Nanobody designs against a cyclophilin-like domain protein

Target, a cyclophilin-like domain-containing protein from the TACK group (possibly a single domain of it): MNEYLWEEYILEIYGVGSLIIGFNRAEAFSLLNEIERLEYIDTYIIRRGDYVEIPLKIKKGGIGRPGVFERGDLLYNIPLNNLTIPLKKMEVAEASYSLVGKVIEGIEYLDRLGRVTKAVLKKRIK

Starting nanobody (VHH): DVQLQASGGGSVQAGGSLRLSCVASQNIDDRYLMGWYRQVPGSQRERVALIFGGGVFYAGSVEGRFTISRDNAKNSIYLQMNNLKPEDSAVYYCRAQLSGVYWGQGTQVTVSS

Computed backbone of the complex, before any changes:
């Protein structure tokens, strides 16, 4: 039985708003187990032009793929150990990213950010 | 632009079943996050079920009673709604997400006690 767990998380952006993020547990199993152990992660959002990076304190292995990624895809950057969210379509030749989920709501808040903004990543309680 | 057409709504007594369908105007594939939302007048639209790749999400109020499915060959998603309750009455909207978000026109579901 292939059961995929879709896990909802919130990325709270200081002074701006919140994103609702969905993780595909089948793709993000080890990452989500570590985040759940920590309860939440204080982090920040780094604007890199047409994408943002969200550093993690958690190491995740995995296999990246080249490909076309869409605005709002939730990527794990394996060499840099961060989450990456494209703000526009992004074609990547390197096998550095694993697609681990998607931003469900609030992506427009990322369009307004300066270079570095404080954030908190935590599991959404329903 | 993706155009979505939802159908299958109607009136049913509590305990009954309905199956909603949503057909997309172009090929939808596993890159699309697809889903169903519902809205009661005066309230915000709420997420009911999502499907992305092989993963699914259900709102707690419908888990175990509703099943979302996807047929990429027919450019369609479905919502099987079993054991319907009066509180499930709402307008149901289909949603597709790739880079942008697209909504279908709603289909009314009315559950009478």
């Amino acid at each position: 039985m292939n059961e995929y767990l879709w896990e909802e998380y919130i990325l709270e952006i200081y002074g701006v708003g919140s994103l609702i993020i969905g993780f595909n547990r089948a793709e993000a199993f080890s990452l989500l187990n570590e985040i759940e152990r920590l309860e939440y992660i204080d982090t920040y959002i780094i604007r890199r032009g047409d994408y943002v990076e969200i550093p993690l304190k958690i190491k995740k292995g995995g296999i990246g793929r080249p490909g076309v990624f869409e605005r709002g895809d939730l990527l794990y950057n394996i060499p840099l150990n961060n989450l990456t969210i494209p703000l526009k379509k992004m074609e990547v030749a390197e096998a550095s990213y694993s697609l681990v989920g998607k931003v469900i709501e609030g992506i427009e808040y990322l369009d307004r950010l300066g270079r570095v903004t404080k954030a908190v990543l935590k599991k959404r309680i329903k | 632009d993706v155009q979505l057409q939802a159908s299958g709504g109607g009136s049913v007594q509590a305990g009954g079943s309905l199956r909603l369908s949503c057909v997309a105007s172009q090929n939808i594939d596993d890159r699309y996050l697809m889903g169903w939302y519902r809205q009661v007048p005066g309230s915000q639209r709420e997420r009911v079920a999502l499907i992305f790749g092989g993963g699914v999400f259900y709102a707690g109020s419908v888990e175990g009673r509703f099943t979302i499915s996807r047929d990429n060959a027919k450019n369609s998603i479905y919502l099987q709604m079993n054991n319907l309750k009066p509180e499930d009455s709402a307008v149901y909207y289909c949603r597709a997400q790739l880079s942008g978000v697209y909504w279908g026109q709603g289909t009314q579901v009315t559950v009478s006690s």

The site lay mostly on target strands, taking in Trp6, Glu8 and the stretch from Leu99 to Glu105, with Tyr4, Glu70 and Arg71 on nearby loops. Binder Leu33, Leu50, Phe52 and Phe57 covered a patch around target Trp6, Lys102 and Ile104, while binder Arg47 formed salt bridges with target Glu8 and Glu105. All structures and binding outcomes here were computed, not measured. Residues are numbered sequentially along each chain, not by an antibody scheme. Each design was made from, and compared with, the best so far, called the incumbent.

1. G55A added a methyl group in CDR2, where the glycine had only grazed target Tyr4. Computed binding went up, and the design became the incumbent. Ala55 packed against target Tyr4, Trp6 and Asn24, and binder Leu98 gained a backbone hydrogen bond to target Lys102. The methyl probably filled a small gap at the edge of the patch.

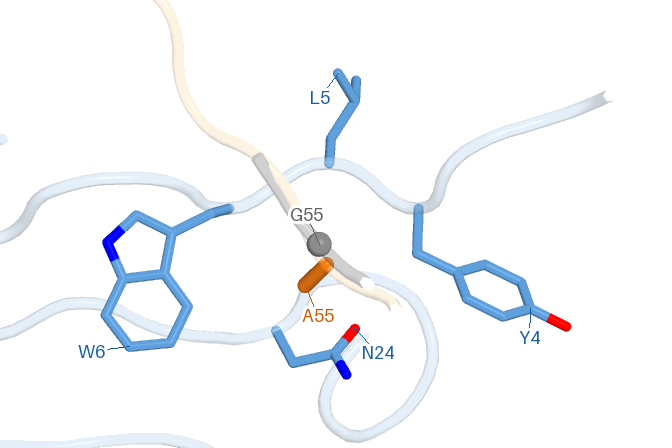
G55A beside target Tyr4, Leu5, Trp6 and Asn24, with the old residue gray, the new one orange and the target blue. Here and below, any dashes link polar atoms that lie close in one sampled model; the text goes by what most predictions agree on, which may be fewer bonds.

2. G54N and S99G came together. Gly54 had shared a backbone hydrogen bond with target Tyr4, and Ser99 in CDR3 had hydrogen-bonded to target Glu70 and the Arg71 backbone. The pair outperformed the incumbent in silico and was carried forward. Asn54 kept the backbone bond and added packing against Tyr4, whereas Gly99 made little contact. Binder Arg31 traded its salt bridge to target Glu70 for a backbone hydrogen bond to target Lys102, which lost contacts with binder Gln97 and Leu98. Neither edit could be credited separately.

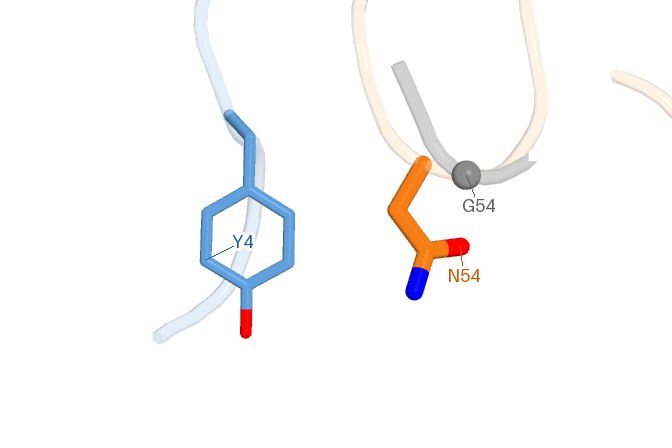
G54N next to target Tyr4.

3. F52W enlarged a CDR2 ring that had rested on target Trp6, Leu99 and Lys102. Computed binding was essentially unchanged, so the incumbent stayed. Trp52 kept those partners and also reached target Asn24, Val100 and Gly101. The contacts did not explain why the wider footprint brought no gain.

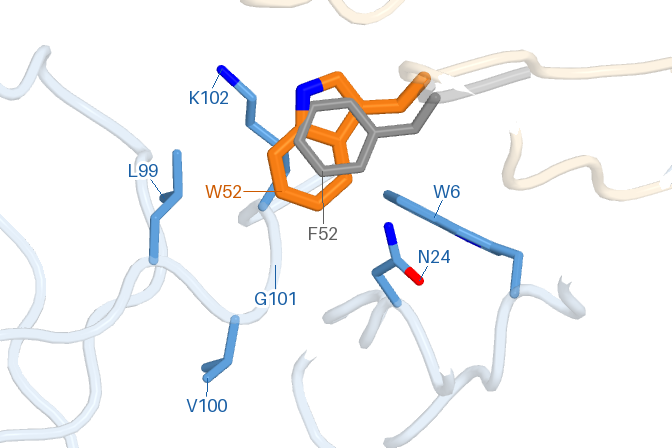
F52W with target Trp6, Asn24 and Leu99 through Lys102.

4. R31N was paired with F57Q. Arg31 in CDR1 had made a backbone hydrogen bond to target Lys102, and Phe57 in CDR2 had lain against target Trp6 and Glu8. The modelled interaction got much weaker. Both new residues retained those contacts, though binder Asn54 and Ala55 lost their packing against target Tyr4 and Asn24, respectively. A polar amide may have replaced the ring poorly, but the two edits were not separated.

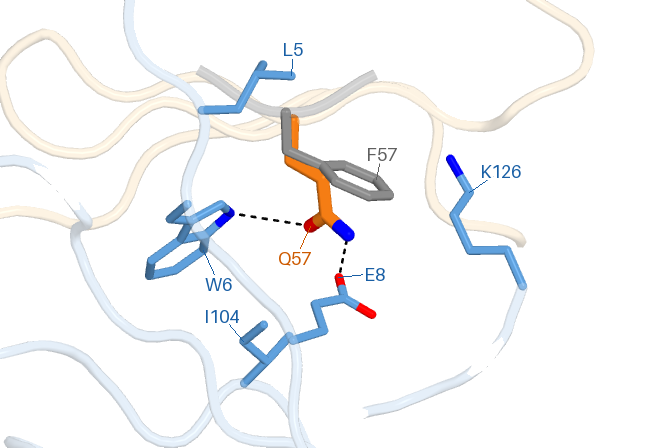
F57Q among target Leu5, Trp6, Glu8, Ile104 and Lys126.

5. L33V shortened a CDR1 side chain that had touched target Trp6 and Lys102. The design underperformed in silico and was set aside. Val33 kept Lys102 but exchanged Trp6 for target Ile104, which binder Leu50 also reached, and binder Tyr37 gained a hydrogen bond to target Glu105. In this background, reduced cover over Trp6 may have outweighed those additions.

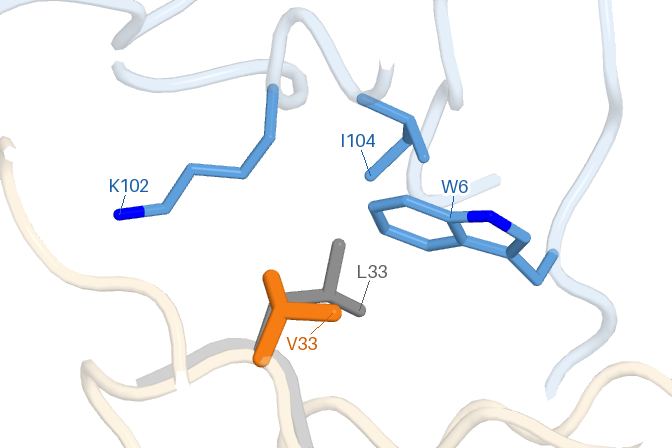
L33V with target Trp6, Lys102 and Ile104.

6. F57L put an aliphatic side chain in place of the ring lying on target Trp6 and Glu8. Computed binding went down sharply. Leu57 still touched both, but binder Leu50 lost contact with Trp6. Since this edit stood alone, it suggested that hydrophobicity was not enough at position 57, and that the size or flat face of the phenyl ring mattered.

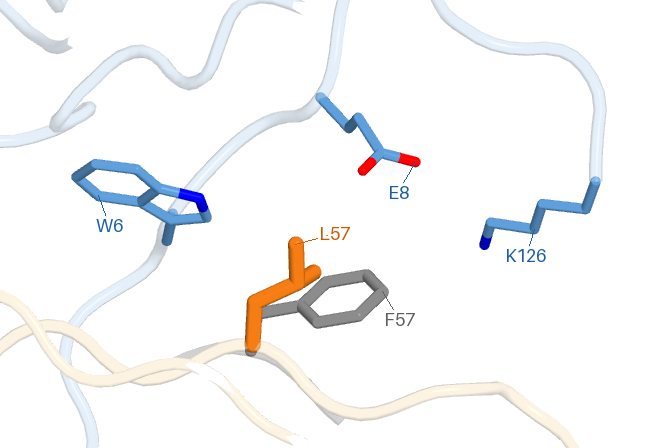
F57L beside target Trp6, Glu8 and Lys126.

7. R31Y and F57Y introduced two tyrosines, where Arg31 had a backbone hydrogen bond to target Lys102 and Phe57 met target Trp6 and Glu8. This design underperformed the incumbent by a wide margin in silico. It could not be placed reliably on the target, so there were no contacts from which to judge either edit.

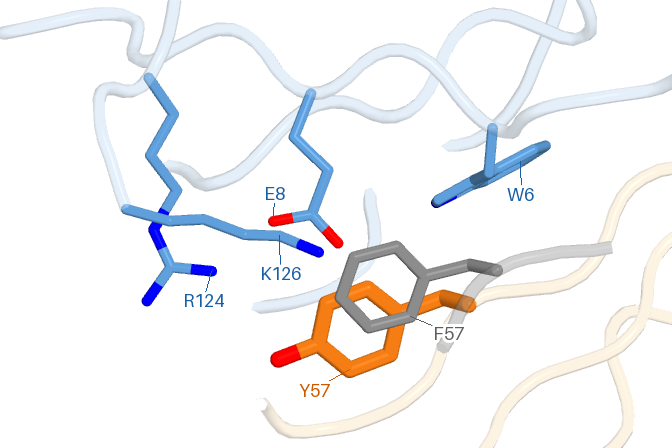
F57Y with target Trp6, Glu8, Arg124 and Lys126.

8. N54D swapped an amide for a carboxylate at a residue that had both packed against target Tyr4 and bonded to its backbone. The modelled interaction got weaker. Asp54 kept the packing but lost the hydrogen bond. As the two side chains are similar in shape, the likely cause was the charge, perhaps unwelcome near the target's acidic N-terminal segment.

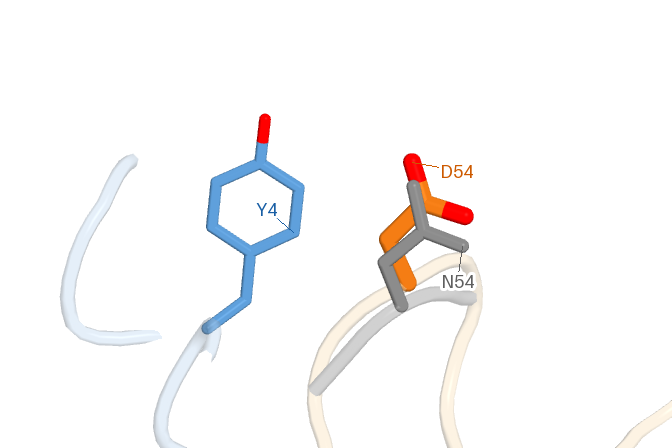
N54D next to target Tyr4.

9. L33I and L50F changed two leucines that had contacted target Trp6, with Leu33 also touching target Lys102. Computed binding dropped steeply. No dependable bound arrangement emerged. Altered branching and a larger ring might have crowded the patch, but no contacts were available to support that reading.

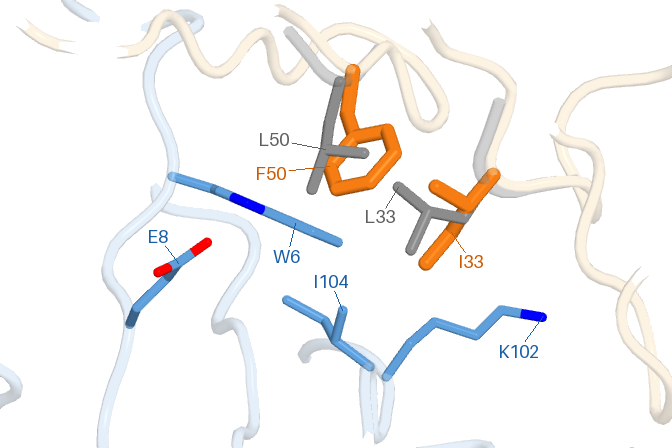
L33I and L50F with target Trp6, Glu8, Lys102 and Ile104.

10. A55G and G99S restored two starting residues, alongside F57Y. On the target, Ala55 had touched Tyr4, Trp6 and Asn24, Phe57 had touched Trp6 and Glu8, and Gly99 had just brushed Glu70 and Arg71. The modelled interaction became far weaker. Gly55 gave up the alanine's packing, Tyr57 added target Lys126, and Ser99 and binder Arg31 re-engaged target Glu70. Losing the methyl probably contributed, given design 1, while the cost of the tyrosine hydroxyl remained uncertain.

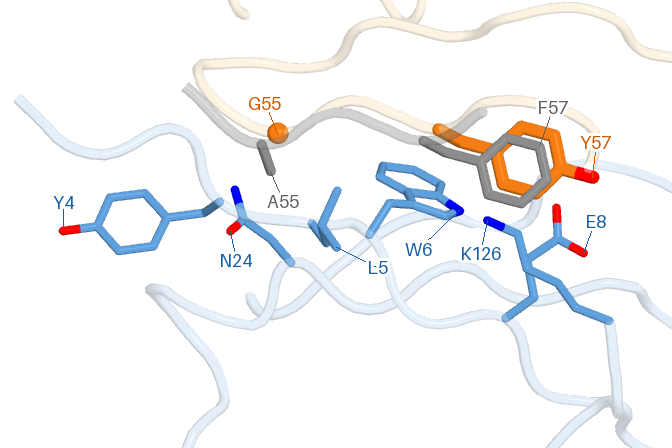
F57Y and A55G among target Tyr4, Trp6, Glu8, Asn24 and Lys126.

11. L33V, F52W and V56I were combined. Leu33 and Phe52 had both contacted target Trp6 and Lys102, and Phe52 also target Leu99. Val56 in CDR2 had touched target Glu3 and made backbone hydrogen bonds with target Tyr4 and Trp6. Computed binding went up greatly, and all three edits entered the incumbent. Val33 met target Lys102 and Ile104, Trp52 spread across target Trp6, Asn24 and Leu99 through Lys102, and Ile56 packed against Tyr4 while keeping that backbone bond. Binder Tyr37 bonded to target Glu105, and binder Asn54 shifted onto target Leu5. Neither L33V nor F52W had helped alone, so the smaller valine may have accommodated the tryptophan, or V56I, never tried singly, may have supplied the gain.

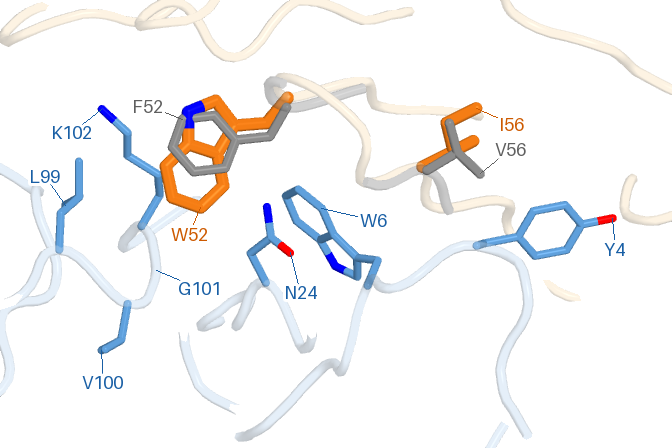
F52W and V56I with target Tyr4, Trp6, Asn24 and Leu99 through Lys102.

12. N54M replaced the asparagine that now touched target Leu5 and hydrogen-bonded to target Asn24. In silico, the design underperformed. Met54 contacted target Met1 instead, and binder Ala55 and Ile56 lost their packing against target Asn24 and Tyr4, respectively. A short, neutral amide seemed to seat this loop better than a long nonpolar chain.

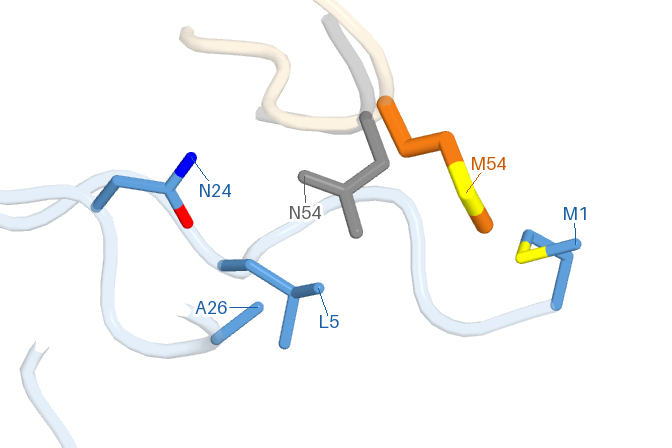
N54M among target Met1, Leu5, Asn24 and Ala26.

13. W52L removed the indole that had spanned target Trp6, Asn24 and Leu99 through Lys102. The modelled interaction weakened greatly. Leu52 reached only Trp6 and Lys102, and binder Asn54 and Ala55 both lost their hold on Asn24. Leucine was probably too small to cover this surface and support the neighbouring loop.

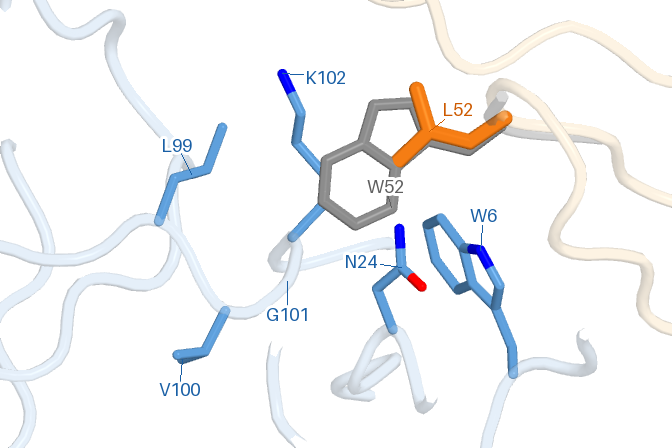
W52L with target Trp6, Asn24 and Leu99 through Lys102.

14. A55I accompanied F57L. Ala55 had sat against target Leu5, Trp6 and Asn24, and Phe57 against target Trp6 and Glu8. Computed binding fell far below the incumbent's. Both positions kept their partners and Ile55 added target Tyr4, but binder Trp52 lost target Val100, and binder Val33 moved from target Ile104 to Trp6. F57L had been costly alone and might have accounted for the fall, leaving the effect of Ile55 unresolved.

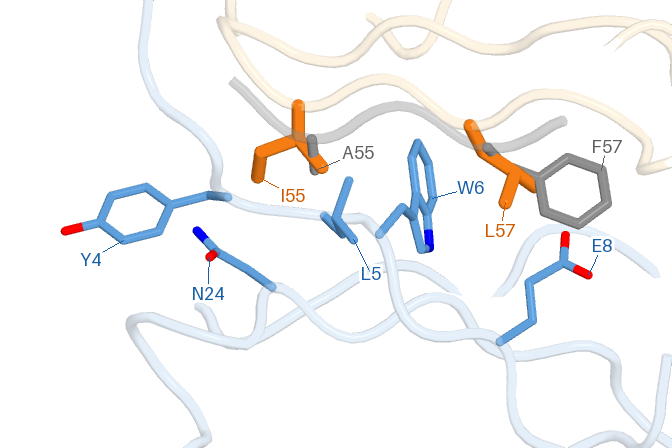
A55I and F57L beside target Tyr4, Leu5, Trp6, Glu8 and Asn24.

15. Y58F took the hydroxyl off a CDR2 ring that had leaned on target Tyr4. The design performed about level with the incumbent in silico and was not adopted. Phe58 kept that contact and gained a backbone hydrogen bond to target Lys126. The hydroxyl appeared to contribute little.

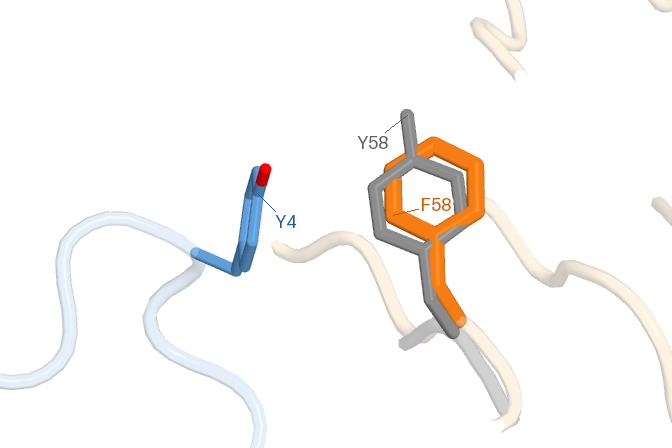
Y58F next to target Tyr4.

16. I56A trimmed a residue that had held target Tyr4 through both packing and a backbone hydrogen bond. Computed binding went down a long way. Ala56 only skimmed target Glu3, Tyr4 and Trp6, while binder Asn54 lost target Leu5 and Asn24, and binder Ala55 also lost Asn24. A beta-branched side chain, which favors an extended backbone, probably helped align this segment with the target.

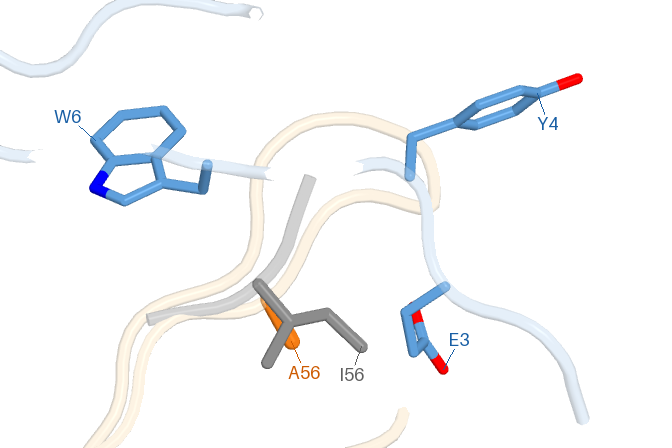
I56A with target Glu3, Tyr4 and Trp6.

17. Q97K placed a positive charge in CDR3, where the glutamine had hydrogen-bonded to the backbone of target Val103. The design underperformed heavily in silico. Its position on the target was too uncertain to read contacts from. Loss of the amide's bond or repulsion from target Lys102 were possible causes.

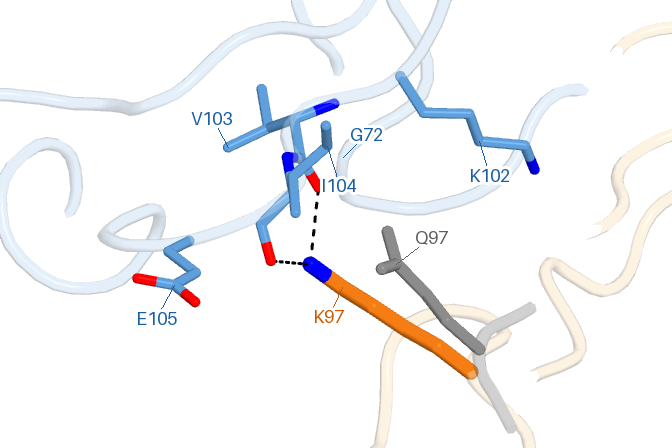
Q97K with target Gly72 and Lys102 through Glu105.

18. R95D and G99S both altered CDR3. Arg95 had hydrogen-bonded to the backbone of target Ile104, and Gly99 had scarcely reached target Glu70 and Arg71. The modelled interaction was much weaker, and no trustworthy complex was predicted. Because Ser99 had allowed a defined interface earlier, the charge reversal near target Glu105 was the likelier cause, although it was not isolated.

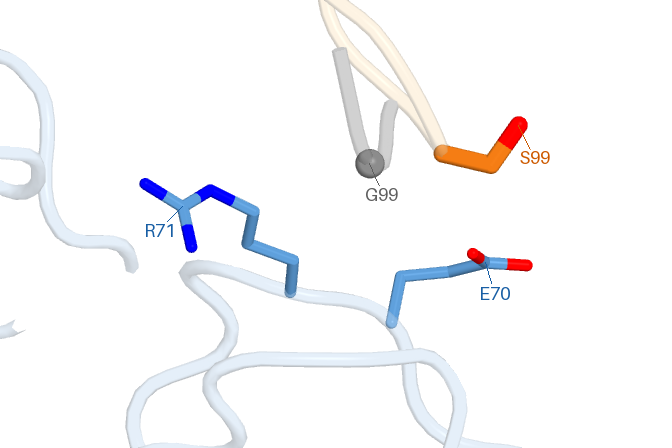
G99S laid onto the incumbent's pose, beside target Glu70 and Arg71.

19. I56L, F57D and Y58D changed three consecutive CDR2 residues. Ile56 and Tyr58 had engaged target Tyr4, and Phe57 had covered target Trp6 and Glu8. Computed binding went down markedly. Leu56 lost the backbone bond and touched target Asn2, Asp57 stayed on Trp6 but brought its negative charge close to Glu8, and Asp58 hardly reached Tyr4. Repulsion and lost packing plausibly both contributed, in unknown shares.

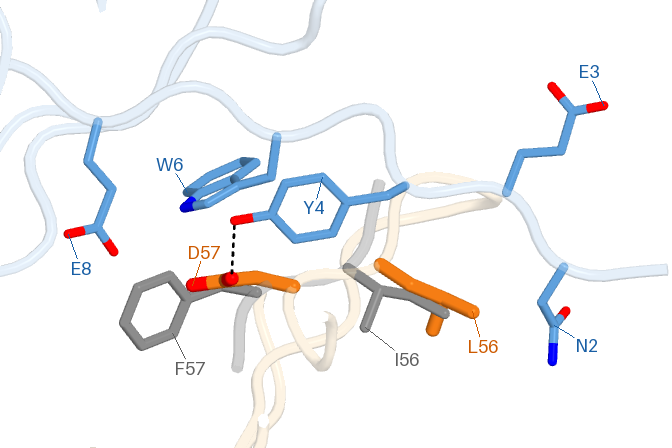
F57D and I56L among target Asn2, Glu3, Tyr4, Trp6 and Glu8.

The best design overall was design 11: DVQLQASGGGSVQAGGSLRLSCVASQNIDDRYVMGWYRQVPGSQRERVALIWGNAIFYAGSVEGRFTISRDNAKNSIYLQMNNLKPEDSAVYYCRAQLGGVYWGQGTQVTVSS

It carried L33V, F52W, G54N, G55A, V56I and S99G, far outperformed the starting nanobody in silico, and had a confidently predicted interface.

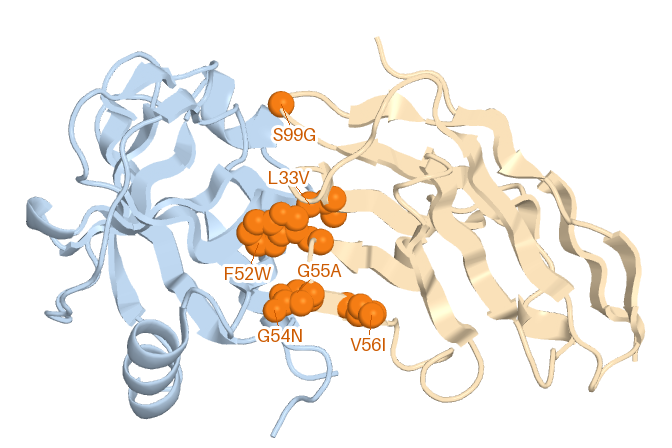
The final complex, with the target pale blue, the binder pale orange and side chains that differ from the start as orange spheres.

The predictions favored a binder whose CDR2 closed around target Trp6 and paired with the backbone at target Tyr4. That meant phenylalanine at binder position 57 and a large aromatic at 52, with tryptophan paying off only in the company of Val33 and Ile56. Between them, the preferred residues were a neutral amide at 54, alanine over glycine at 55, and a beta-branched hydrophobic residue at 56. Either tyrosine or phenylalanine served at 58.

Around this core, the favored model kept binder Arg95 and Gln97 bonded to the target backbone at Ile104 and Val103. Binder Arg47 paired with target Glu8 and Glu105, and binder Tyr37 bonded to Glu105, though neither framework position was varied. The predictions argued against smaller side chains at binder positions 52, 56 and 57, aspartate or methionine at 54, and lysine at 97. Tyrosine at 57 and aspartate at 57, 58 or 95 also looked unfavorable, but only on the evidence of combined edits.